The target is the SUF system FeS assembly protein, NifU family, from Lactobacillaceae.

Target sequence: MGLAKLNELYKTVIIDHAQFPRHKGELADPTGEKRLKNPTCGDVIKVSVVVKDGQINDVAFDGSGCTISQASASLMTTVLIGKDVKTARKLILAFSKLISGDEIDDEDEELLGDAAIVGTVAEFPTRIKCAALAWHAMDEVLNEEGSGASD

Starting minibinder sequence: DEFDFEFDEELEREYSRAFDDAREEARELREEMREVGGDEREFRIYKLLFIRVMKEEFREESGNDEEAVREFVKFMREILRRVYEELFEQ

Backbone model:
Amino acid sequence: MGLAKLNELYKTVIIDHAQFPRHKGELADPTGEKRLKNPTCGDVIKVSVVVKDGQINDVAFDGSGCTISQASASLMTTVLIGKDVKTARKLILAFSKLISGDEIDDEDEELLGDAAIVGTVAEFPTRIKCAALAWHAMDEVLNEEGSGASD
Amino acid sequence: DEFDFEFDEELEREYSRAFDDAREEARELREEMREVGGDEREFRIYKLLFIRVMKEEFREESGNDEEAVREFVKFMREILRRVYEELFEQ
């Protein structure tokens, strides 16, 4: 298994999620929503969630942006749907560590799955914000849910 | 060779080809990284992809034995840690 094959694979993961995004759209009855914009390149991501009894039952994203921001948002939905809020917050923190170039627990890396590839591939400072946008929106919406802002 | 360490005698006996294949693939990754002069960030990406590929192949071979898969992943992480040390800690 050579480096050329591995290079093709990581590009395939990113392109697949950008071209065929998982859970892109709107939720009919979300318990929370958050819309953020990357001021550097103008990427816009809206995240919608259904959180019940401390569980993330559904996540959707919408918006526009670069290949990295769209792929990152798509991967985020596949990671976080079905997780309890405590686990989701731990994984959001782990993703933030990856973007900063820090190492994370093997368990968190395993749970992030292919999303860890995006967090590691952010080669330039401007791409860090692209990769992080959806995860930051998710962090904010979960903080609002935890503060009792919704019923 | 630094990749010939003992990990789990019973599991390695049951899946000896898979463990030997992982060792061979890790040696290949090390040599290719040396040839291209790859850096630590590139290696972290290749590590994730290496584990992804080998884990899926082992999951199929073991008939979805998730406990065996978890142990195989630990083995792969140990090999890749040793590859990292050889490439970047001189």

All structures and effects on binding described here are computed predictions, presumably reasonable guesses, and none has been measured.

## Candidate 1: R52H

The substitution R52H, in helix 3 of the binder, sends computed binding far down. Arg52 lies against the target's Asp114 and forms a salt bridge with it, whereas with His52 the binder cannot be placed reliably on the target. Histidine is shorter and mostly uncharged, so loss of the ion pair is a plausible cause. The starting design remains the incumbent, the best design so far.

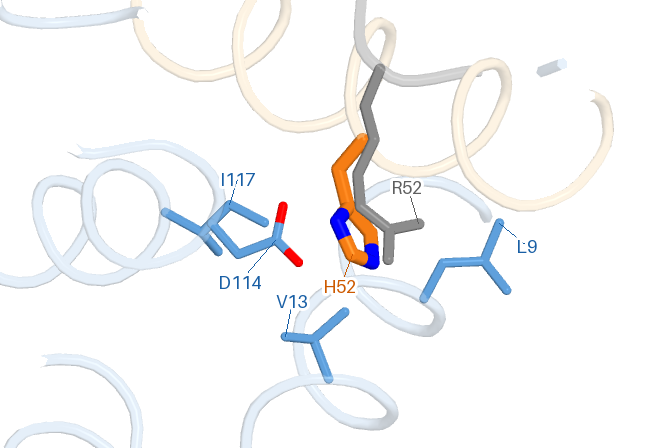
R52H is shown with the old side chain in gray, the new one in orange, and target residues Leu9, Val13, Asp114 and Ile117 in blue. Throughout, dashed lines are the polar contacts of just the one model drawn; a bond that most other predictions lack is treated as absent in the text.

## Candidate 2: Y46R

With Y46R, also in helix 3, predicted affinity is lower. Tyr46 rests against the target's Leu3, Leu6 and Asn7 and hydrogen-bonds to Asn7. Arg46 trades all this for a hydrogen bond to the backbone of target Met1. The binder's Glu28 also loses its packing against Met1, and its Met33 and Val36 lose theirs against target Leu3. A flexible, charged chain probably suits these leucines less well than an aromatic ring.

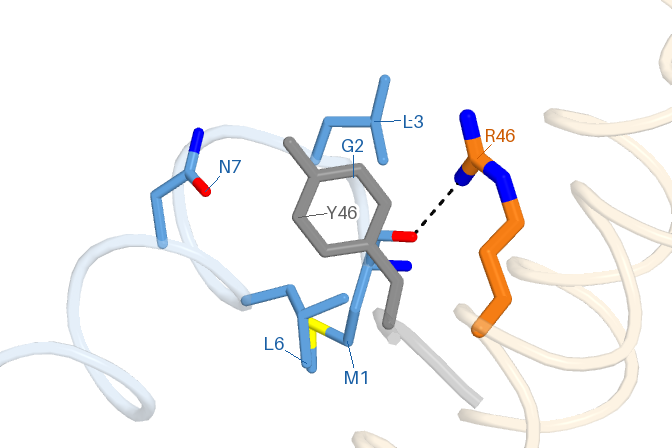
Y46R is shown with target residues Met1, Gly2, Leu3, Leu6 and Asn7.

## Candidate 3: V73M

V73M, in helix 4, leaves computed binding about the same. Val73 only grazes the target's Glu110, and the longer methionine finds no lasting partner. The position seems peripheral, and valine stays.

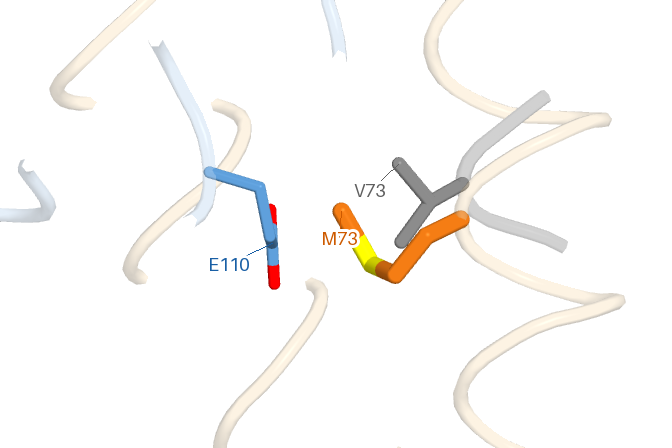
V73M is shown near the target's Glu110.

## Candidate 4: M33V

Predicted affinity hardly moves with M33V in helix 2. Valine, though shorter, meets the target's Leu3 as methionine does. The binder's Tyr46 loses its hydrogen bond and packing with target Asn7 at no evident cost, which suggests that the tyrosine matters more for covering the leucines. Met33 is retained.

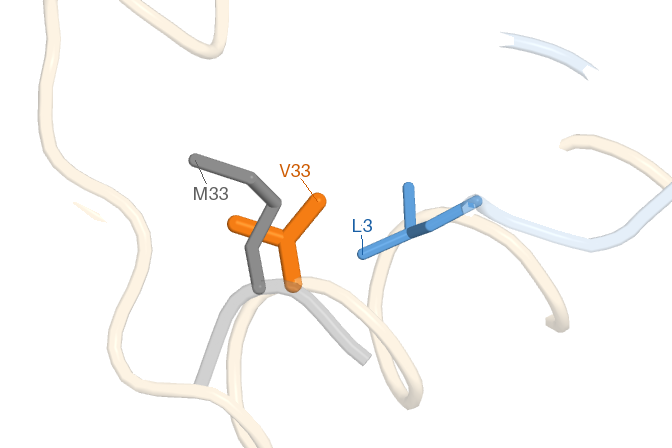
M33V is shown beside the target's Leu3.

## Candidate 5: E32H

E32H, in helix 2, gives a far lower predicted affinity. Glu32 lies against the target's Gly2 and Leu3 and hydrogen-bonds to the Leu3 backbone. A carboxylate suits such a spot, since backbone NH groups are exposed at the start of a helix. Histidine may be unable to fill that role, but its complex is too uncertain for contacts to be read. The incumbent keeps Glu32.

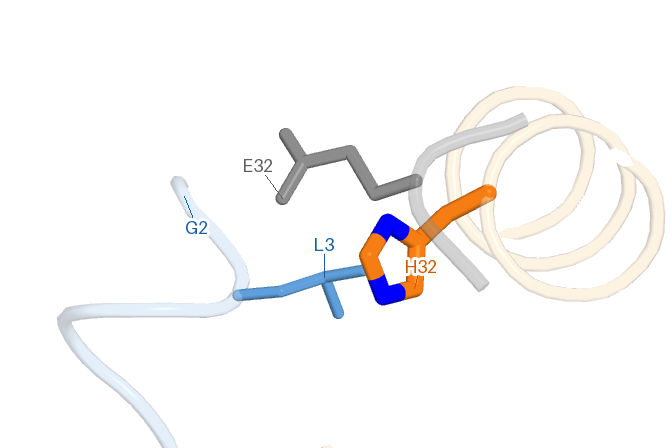
E32H is shown with target residues Gly2 and Leu3.

## Candidate 6: R52M

Computed binding goes down with R52M in helix 3. Met52 makes contact with the target's Leu9, Val13 and Asp114, but cannot form arginine's salt bridge to Asp114. The bridge from binder Lys55 to target Glu110 disappears too. Both replacements of Arg52 thus point to the value of its charge, and methionine's nonpolar contacts may explain why it costs less than histidine. Arginine stays.

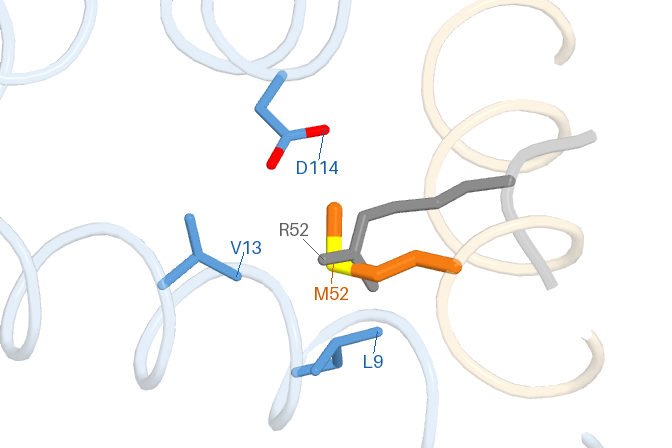
R52M is shown with target residues Leu9, Val13 and Asp114.

## Candidate 7: L48N

After L48N in helix 3, predicted affinity is essentially unchanged. Leu48 sits against the target's Glu109, Ala116 and Ile117, while Asn48 keeps only Glu109 and adds a hydrogen bond to it. The polar gain may offset the lost nonpolar packing. The substitution is not carried forward.

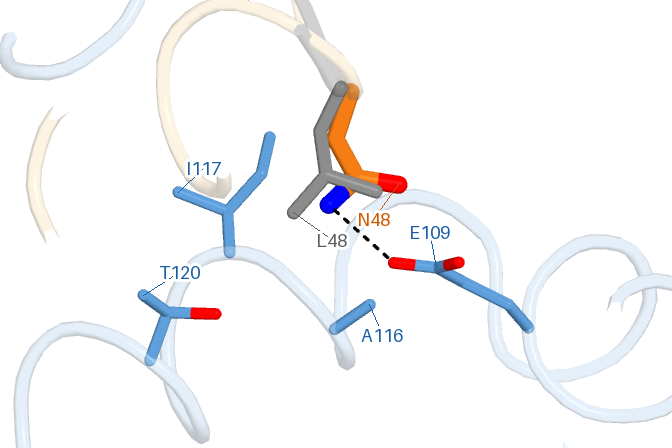
L48N is shown with target residues Glu109, Ala116, Ile117 and Thr120.

## Candidate 8: K47R

Computed binding goes up with K47R in helix 3. Lysine and arginine each form a salt bridge with the target's Glu109, so the contacts alone do not explain the gain. Arginine's longer reach and flat guanidinium group may fit the carboxylate better. This candidate becomes the incumbent.

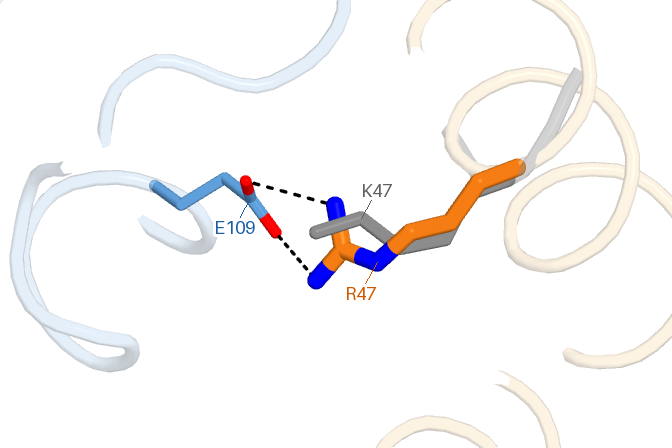
K47R is shown beside the target's Glu109.

## Candidate 9: L29F

With L29F in helix 2, predicted affinity is higher. Leu29 scarcely reaches the target's Leu3 and Leu6, whereas Phe29 settles against both. The binder's Glu25 also gains a backbone-to-backbone hydrogen bond with target Met1. The larger ring probably fills nonpolar space that leucine leaves open, and Phe29 joins Arg47 in the incumbent.

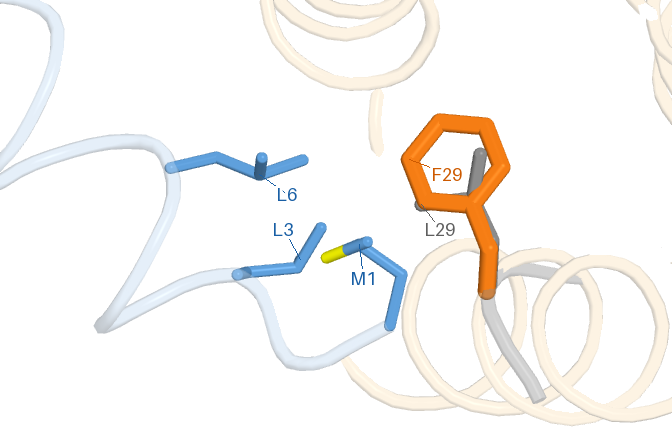
L29F is shown with target residues Met1, Leu3 and Leu6.

## Candidate 10: E25N

E25N, in helix 2, holds computed binding about level. Like glutamate, Asn25 lies against the target's Met1 and hydrogen-bonds to its backbone through both side chain and main chain, so a negative charge seems unnecessary here. Elsewhere, binder Arg41 gains contact with target Phe124, and binder Arg44 a salt bridge with target Glu123, without clear benefit. Glu25 stays.

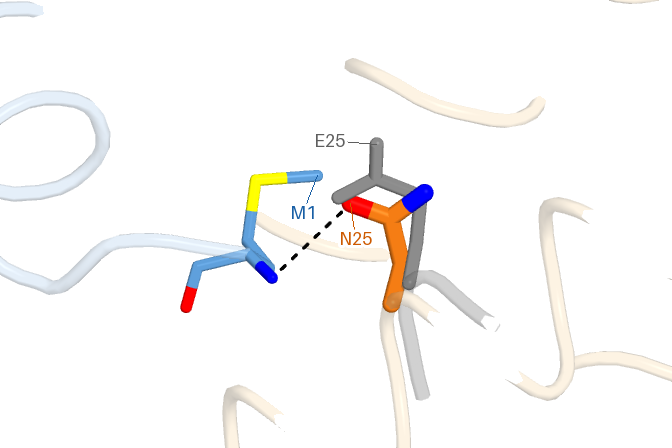
E25N is shown beside the target's Met1.

## Candidate 11: M54R

Predicted affinity is lower with M54R in helix 3. Met54 nestles against the target's Met1, which Arg54 only brushes. The binder's Glu25 also loses its main-chain hydrogen bond to Met1, and its Glu28 loses both hydrogen bond and packing there. Replacing a nonpolar neighbor with a charged one appears to unsettle the target's N-terminus, and the substitution is dropped.

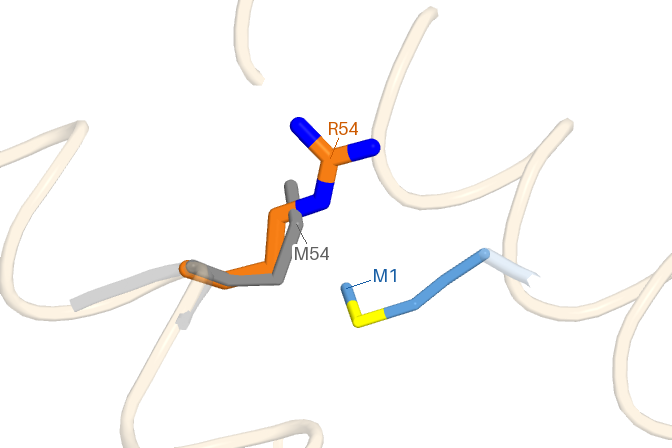
M54R is shown near the target's Met1.

## Candidate 12: I45F

I45F, in helix 3, sends computed binding up. In the incumbent, Ile45 touches only the target's Thr120, although in the starting design it also reaches Tyr10 and Val121. Phe45 spans target Tyr10, Ile117 and Thr120. The broad ring likely covers this largely nonpolar patch more fully, and it is carried forward with Phe29 and Arg47.

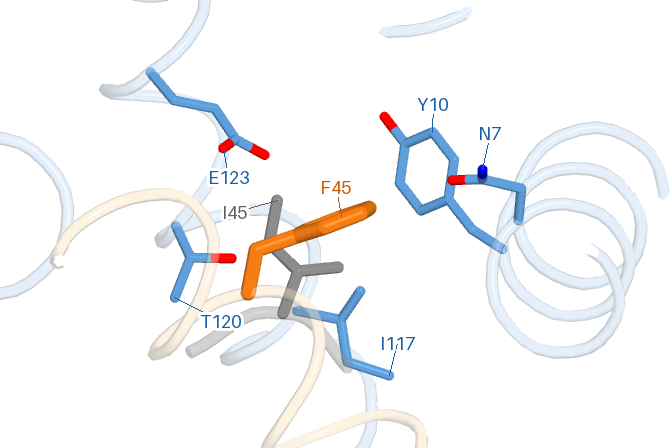
I45F is shown with target residues Asn7, Tyr10, Ile117, Thr120 and Glu123.

## Candidate 13: K74R

K74R, in helix 4, makes no appreciable difference to predicted affinity. Neither side chain keeps up a contact with the target. The same exchange helps at binder position 47, presumably because an acidic partner is within reach there. Lys74 is retained.

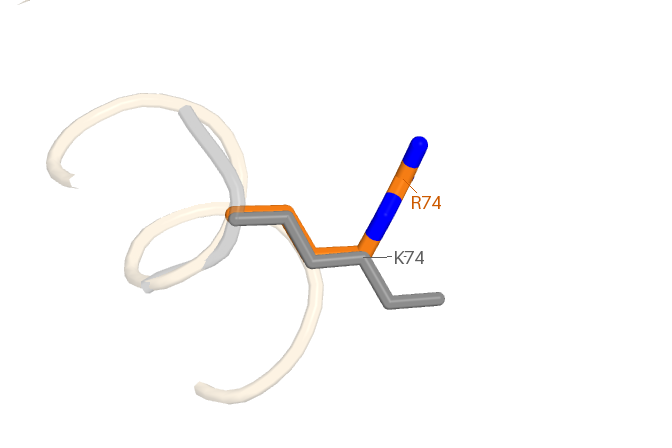
K74R is shown with no target residue close enough to be drawn.

## Candidate 14: V36I

Computed binding stays much the same with V36I in helix 2. Both side chains lean on the target's Leu3, and isoleucine's extra carbon reaches no new partner. The incumbent keeps valine.

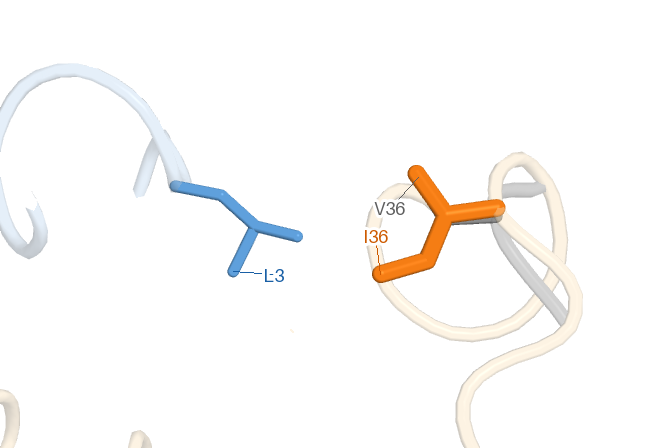
V36I is shown beside the target's Leu3.

## Candidate 15: E25N

When E25N is made in the incumbent that now carries Phe45, predicted affinity is again about unchanged. Asn25 preserves the packing and hydrogen bonds with the target's Met1, and an added contact between binder Leu48 and target Thr120 brings no evident advantage. Asparagine is tolerated in both backgrounds but is not adopted.

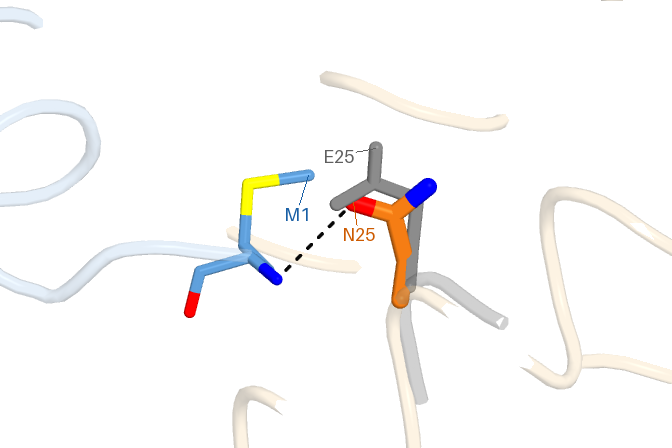
E25N is shown with the target's Met1.

## Candidate 16: V69I

With V69I in helix 4, computed binding holds roughly steady. Neither valine nor isoleucine engages the target consistently. The contact between binder Leu48 and target Thr120 appears here too, again without a clear effect, and Val69 stays.

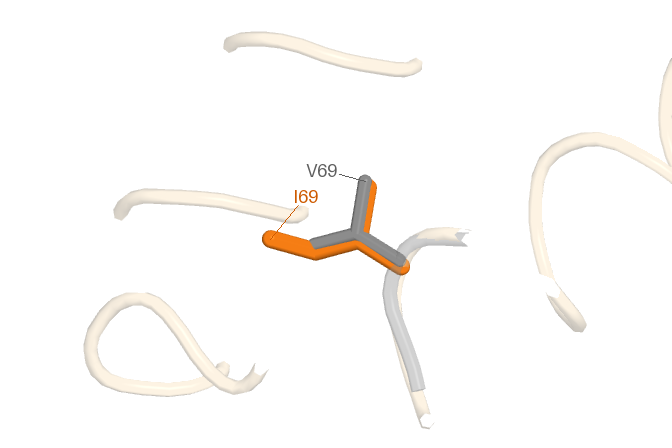
V69I is shown with no target residue near enough to appear.

## The final design

The best design overall is L29F+I45F+K47R. Its predicted affinity is far higher than that of the starting design, and its interface is modelled with confidence.

Final sequence: DEFDFEFDEELEREYSRAFDDAREEAREFREEMREVGGDEREFRFYRLLFIRVMKEEFREESGNDEEAVREFVKFMREILRRVYEELFEQ

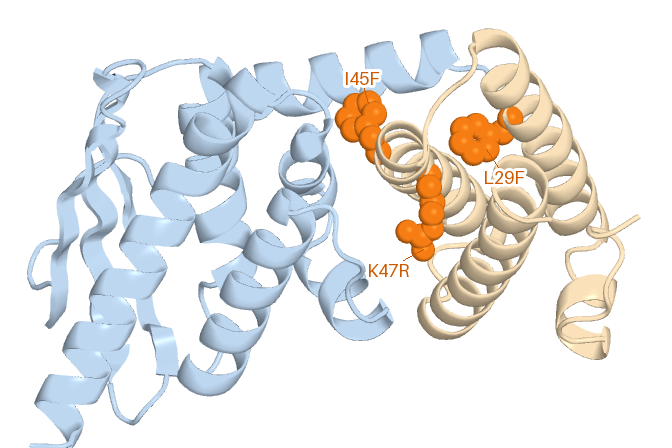
The whole final complex is shown with the target in pale blue, the binder in pale orange, and the side chains changed by L29F+I45F+K47R as orange spheres.

## What the target wants from a binder

The predictions favor broad nonpolar coverage of the target's N-terminal helix and the surface beside it. Aromatic rings suit binder positions 29 and 46, against target Leu3 and Leu6, and position 45, against target Tyr10, Ile117 and Thr120. The binder's Leu49, never varied, lies against target Leu6, Leu9, Tyr10 and Ile117. Around target Leu3, binder positions 33 and 36 tolerate the nonpolar alternatives tried.

At the target's very N-terminus, the predictions favor methionine at binder position 54, against Met1, and glutamate at position 32, against Gly2 and Leu3. The hydrogen bond from Glu32 to the target backbone is absent in the final model, so that bond may not be the whole reason for the preference. Binder position 25 accepts either glutamate or asparagine as a partner for the Met1 backbone.

Opposite the target's acidic residues, the predictions favor arginine at binder position 47 for Glu109 and at position 52 for Asp114. Binder Lys55 also pairs with target Glu110, and binder Arg77 with target Asp106, Glu109 and Glu110, though neither is tested by substitution.

The changes to avoid, on these predictions, are histidine at binder position 32, loss of the positive charge at 52, and arginine in place of the packing side chains at 46 and 54. Conservative substitutions at binder positions 69, 73 and 74, which have little or no contact with the target, leave computed binding about where it is.